Q: The target is S-adenosylmethionine decarboxylase proenzyme from the Microgenomates group: MKGFGLHLTLDGYGDRQDLLADSKLVREVLNSLPNLLQMRKILEPKVLWYDGGEKPEDRGVSGFVMIAESHIAIHTFSQKNFLTADIYSCKWFDAEKAIVYFKKAFGLKKIETEISQRGLQFPRT

The starting nanobody, numbered sequentially, is: QVQLQESGGGVVGPGGSLRLACAFSGRVQLLIIVAWFRQTPGEERDFVAAIDLFEDTISYGDFVEGRFTITRDNAKNTVNLQMNFLKPEDTADYYCAASKNPTSLRDMQYWGQGTQVTVSS

A: The structures and binding effects here, however plausible, are computed rather than measured.

Q: The first step makes binder edits Q29->Y and N101->K. In CDR1, Q29 rests on target K104 and A105, hydrogen-bonding to the latter's backbone. In CDR3, N101 hydrogen-bonds to target S32 and N35. Is predicted binding better, worse or the same?

A: Far worse, with no reliable pose. Both replacements are larger and may disrupt those hydrogen bonds.

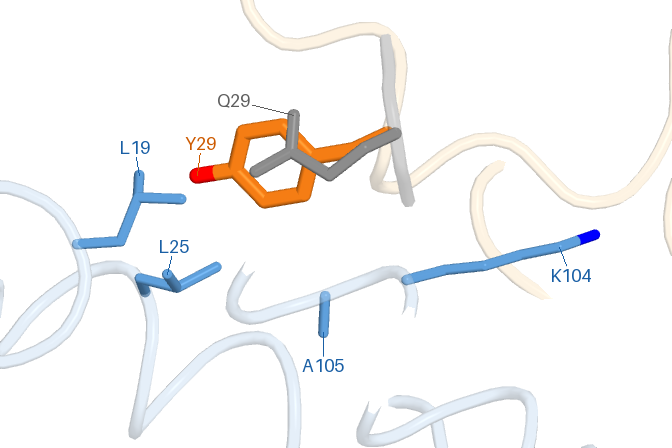
Q29->Y overlaid on the parent's pose near target K104 and A105, with the old side chain gray, the new orange and target residues blue. In every panel, a dashed line is a polar contact in that particular model; the discussion ignores those that don't recur across predictions.

Q: Next come R27->F and I32->K in CDR1. R27 forms salt bridges with target D22 and E28, while I32 grazes target L36 and Y101. Is a colleague right to expect poorer binding?

A: Yes, much poorer, and no convincing pose emerges. Phenylalanine cannot form salt bridges, and lysine brings charge toward a hydrophobic patch; either could be responsible.

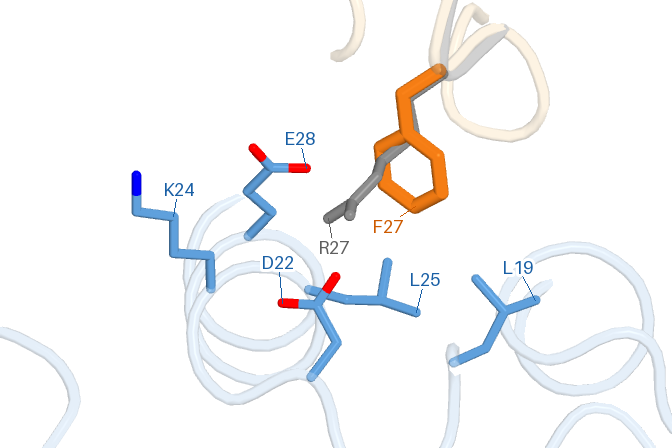
R27->F overlaid on the parent's pose near target D22, L25 and E28.

Q: L30 in CDR1 lies against target L25, E28, Y101 and A105. Do L30->S and N101->D enhance predicted binding?

A: No, it is greatly diminished, and placement is uncertain. Serine probably leaves a hydrophobic hollow unfilled, while aspartate's side chain cannot donate hydrogen bonds as asparagine's does.

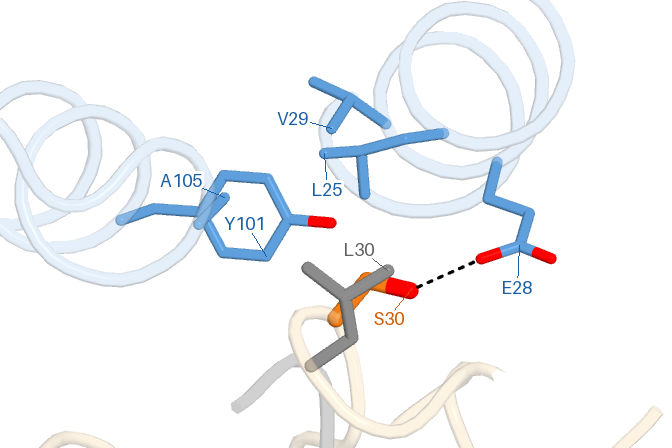
L30->S near target L25, E28, Y101 and A105.

Q: F54 in CDR2 contacts target L36, K97, V100 and Y101; T103 in CDR3 has no lasting contact. Do F54->I and T103->V strengthen binding?

A: Yes, predicted binding strengthens, and this becomes the parent. I54 keeps those contacts except target L36, and V103 stays uninvolved. Binder L53 and the backbones of Q29 and L31 now engage target K104, though binder N101 loses its bond to target S32. The smaller isoleucine may let the loops settle closer.

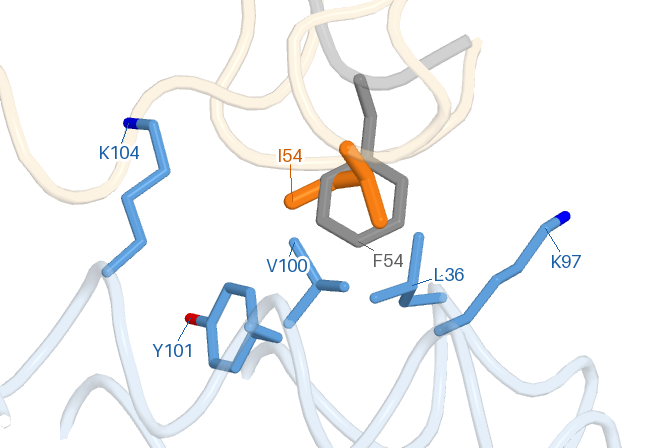
F54->I beside target L36, K97, V100 and Y101.

Q: Binder V28 and Q29 both bond to target K104 through their backbones. How do V28->S and Q29->N compare with the parent?

A: About the same in the predictions, so the parent stays. Both backbone bonds survive, as does the bond to target A105, although N29 loses the packing. Backbone bonding plausibly tolerates these smaller side chains.

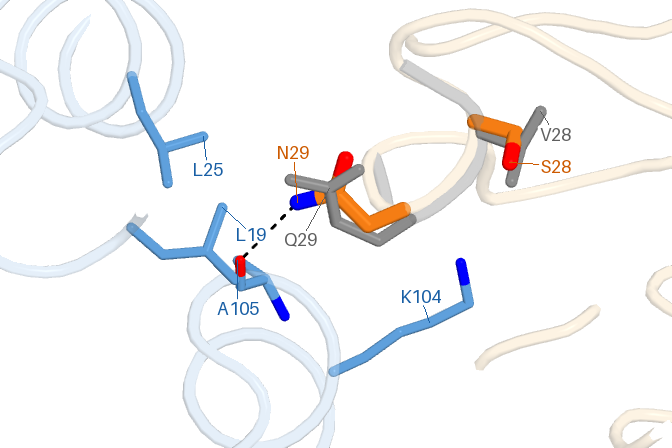
Q29->N and V28->S near target K104 and A105.

Q: Binder L30 now touches target L25, E28 and A105, and L53 in CDR2 leans on target K104. Should I expect poorer binding from L30->F and L53->T?

A: Yes, far poorer, with no dependable pose. The ring may crowd a space that suits leucine, and threonine offers less hydrophobic surface.

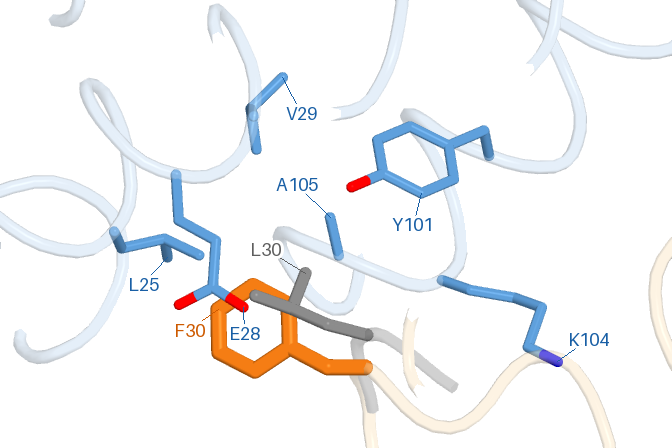
L30->F among target L25, E28, Y101 and A105.

Q: Binder V28 has its backbone bond to target K104, and binder N101 bonds only to target N35. Is binding enhanced by V28->A and N101->Q?

A: Yes, it is predicted to be enhanced, giving a new parent. A28 has no persistent contact, but Q101 bonds to target S32 and N35 and lies against the latter. Its longer reach may help, though the edits cannot be separated here.

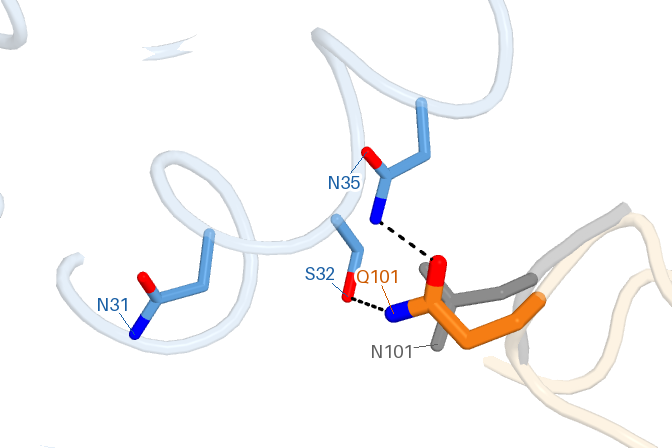
N101->Q beside target S32 and N35.

Q: Binder Q29 packs and bonds at target K104 and A105, and P102 in CDR3 rests on target N35. Do Q29->N and P102->D strengthen binding?

A: No, predicted binding weakens. N29 keeps its bonds without the packing, and binder A28 gains a backbone bond to target K104. D102 makes no stable contact, and binder Q101 stops packing against target N35. Since Q29->N was tolerated earlier, losing proline is the likelier cause.

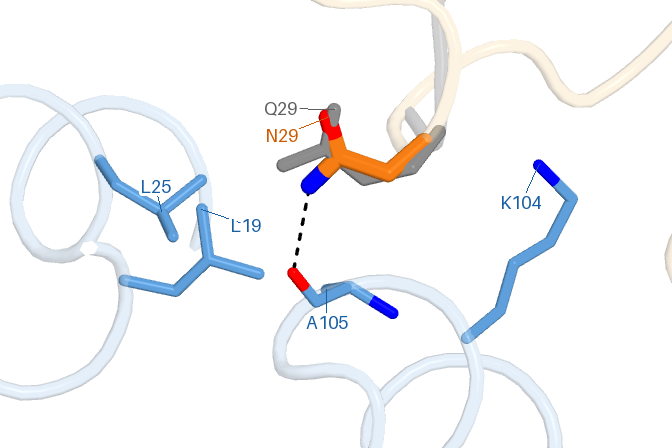
Q29->N near target K104 and A105.

Q: What about P102->D with L105->V, at a CDR3 position without regular target contact: better, worse or the same?

A: Worse, as modelled. D102 merely brushes target L36, V105 remains uninvolved, and binder Q101 again loses its packing. Proline's rigid ring may hold this loop in place.

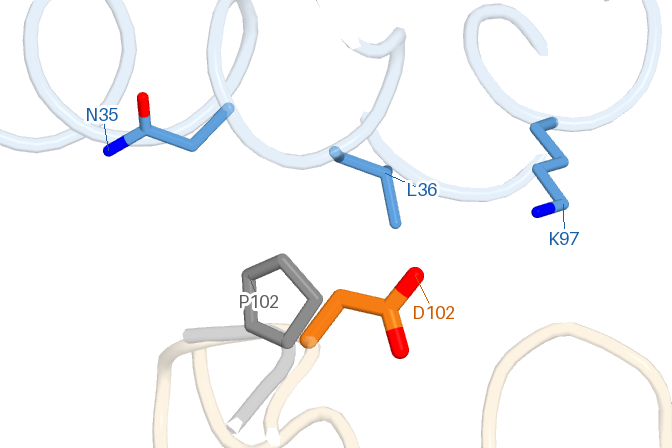
P102->D near target N35 and L36.

Q: The backbone of L31 in CDR1 bonds to target K104. Would you expect L31->I with P102->D to bind more poorly?

A: Yes, that is the prediction. I31 keeps its bond and D102 gains a backbone bond to target N35, but binder Q101 loses its hold on target S32 and N35. That looks like a poor trade.

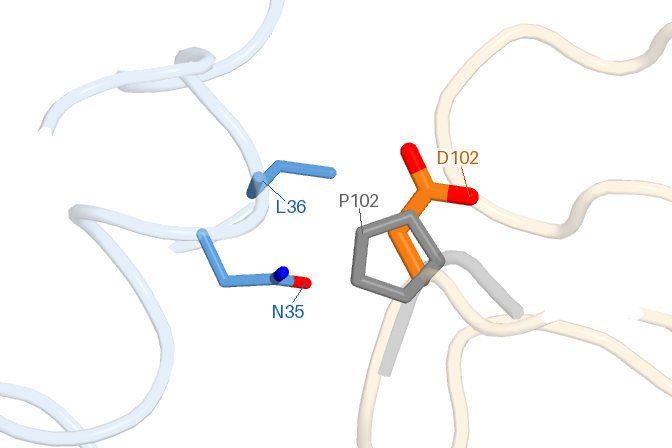
P102->D beside target N35 and L36.

Q: E55 in CDR2 packs against target K97 and forms a salt bridge with it. Do E55->D and P102->D enhance binding?

A: No, predicted binding is diminished. D55 hardly reaches target K97, presumably being too short. D102 again bonds to target N35 through its backbone while binder Q101 lets go.

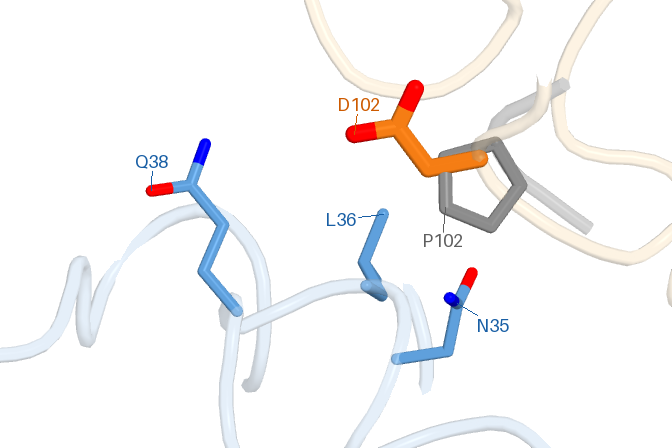
P102->D near target N35, L36 and Q38.

Q: Binder E55 pairs with target K97, and binder Q101 with target S32 and N35. Do E55->K and Q101->F strengthen binding?

A: No, it is computed to weaken. K55 finds a salt bridge with target D94 but sits against the like-charged target K97. F101 touches both polar partners without hydrogen bonds. Either mismatch could contribute.

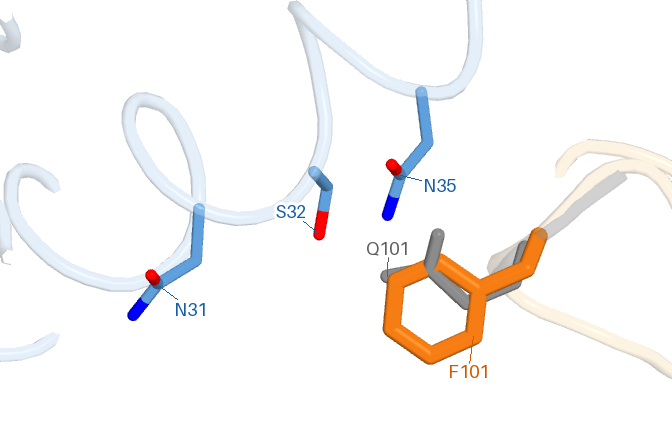
Q101->F beside target S32 and N35.

Q: Binder A28 has no consistent contact, and binder L53 now only skims target K104. Where do A28->P and L53->I leave predicted binding?

A: Worse. P28 stays uninvolved and I53 packs against target K104, but binder L31 loses its backbone bond there. Either proline or the branched isoleucine may shift CDR1.

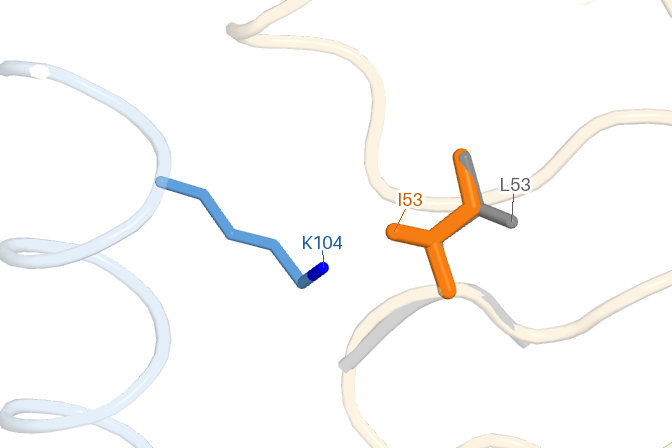
L53->I beside target K104.

Q: Binder I32 touches target Y101, and binder I54 covers target K97, V100, Y101 and K104. Are I32->L and I54->F expected to bind more poorly?

A: Yes, much more poorly. Both reach target L36, while F54 leaves target K97. Binder L30 gains target Y101, and a backbone bond to target K104 passes from binder L31 to L53. These contacts do not explain so large a drop.

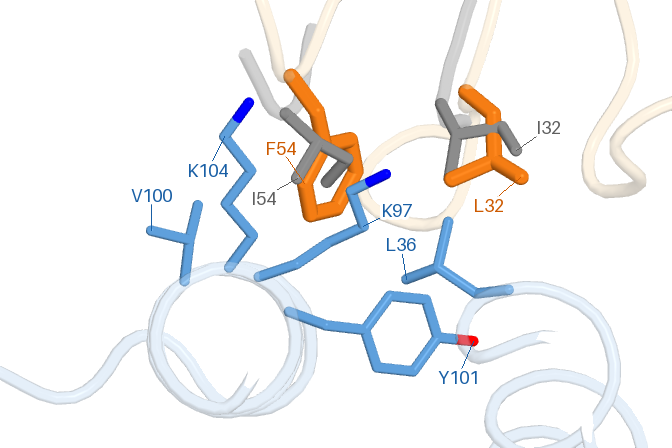
I54->F and I32->L near target L36, V100, Y101 and K104.

Q: Binder I54 and E55 both contact target K97. Is binding enhanced by I54->K and E55->D?

A: No, the prediction falls sharply, with no trustworthy pose. Lysine would put positive charge on a hydrophobic patch flanked by target lysines, and aspartate may fall short of the salt bridge.

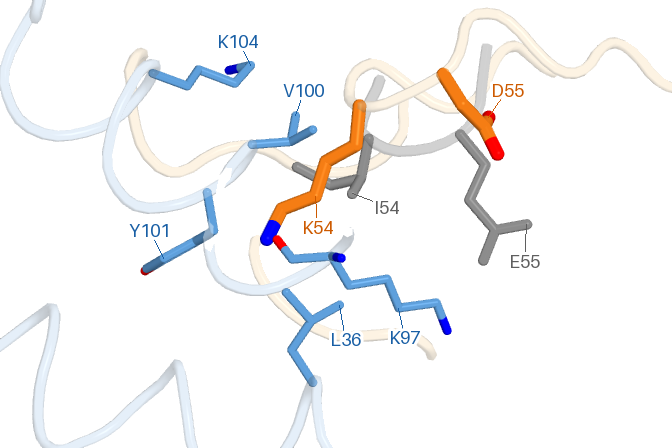
I54->K and E55->D overlaid on the parent's pose near target K97, V100, Y101 and K104.

Q: Binder Q101 bonds to target S32 and N35, while binder V103 lacks a steady partner. Do the reversions Q101->N and V103->T strengthen binding?

A: No, predicted binding stays about the same, and the parent is kept. N101 bonds only to target N35, and T103 remains uninvolved. Either amide seems adequate, hinting that the earlier gains owe more to F54->I and V28->A.

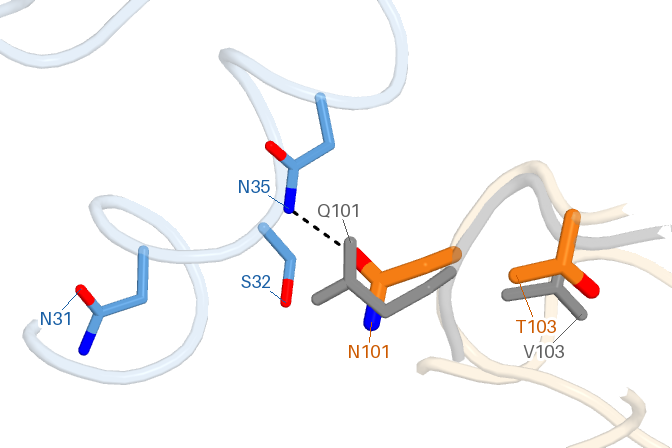
Q101->N and V103->T near target S32 and N35.

Q: Binder Q29 engages target K104 and A105, and binder I54 covers the patch around target V100. Are Q29->I and I54->F better, worse or the same?

A: Far worse in the predictions, with no credible pose. Isoleucine removes the hydrogen-bonding amide, and restoring phenylalanine again accompanies a large loss, though neither edit is isolated.

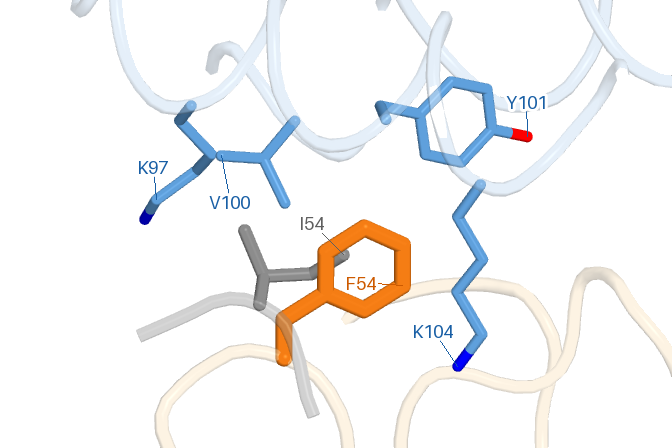
I54->F near target K97, V100, Y101 and K104.

Q: Which design is best overall?

A: The one carrying V28->A, F54->I, N101->Q and T103->V. It is predicted to bind far better than the start, with moderate confidence in the interface: QVQLQESGGGVVGPGGSLRLACAFSGRAQLLIIVAWFRQTPGEERDFVAAIDLIEDTISYGDFVEGRFTITRDNAKNTVNLQMNFLKPEDTADYYCAASKQPVSLRDMQYWGQGTQVTVSS

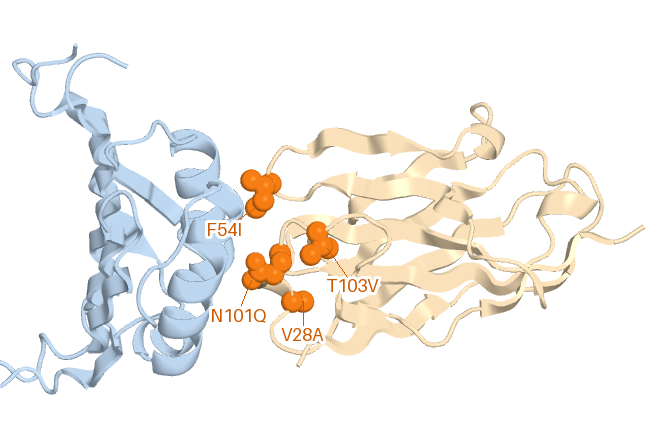
The final complex, with the target pale blue, the binder pale orange and the changed side chains as orange spheres.

Q: What does this target want from a binder?

A: The predictions favor aliphatic side chains on its helices: binder L30 against target L25 and A105, binder I32 against target Y101, and binder I54 across target V100 and Y101. Around these they favor long, complementary charges: binder R27 for target D22 and E28, binder K100 (never varied) for target E28, and binder E55 for target K97.

They also favor amides at binder 29 and 101, proline at binder 102, and a CDR1 backbone bonded to target K104. Because edits came in pairs, individual blame is inferred, but the predictions argue against aromatics at binder 27, 29, 30, 54 and 101, charge at binder 32, 54, 101 and 102, and shortening binder L30 or E55.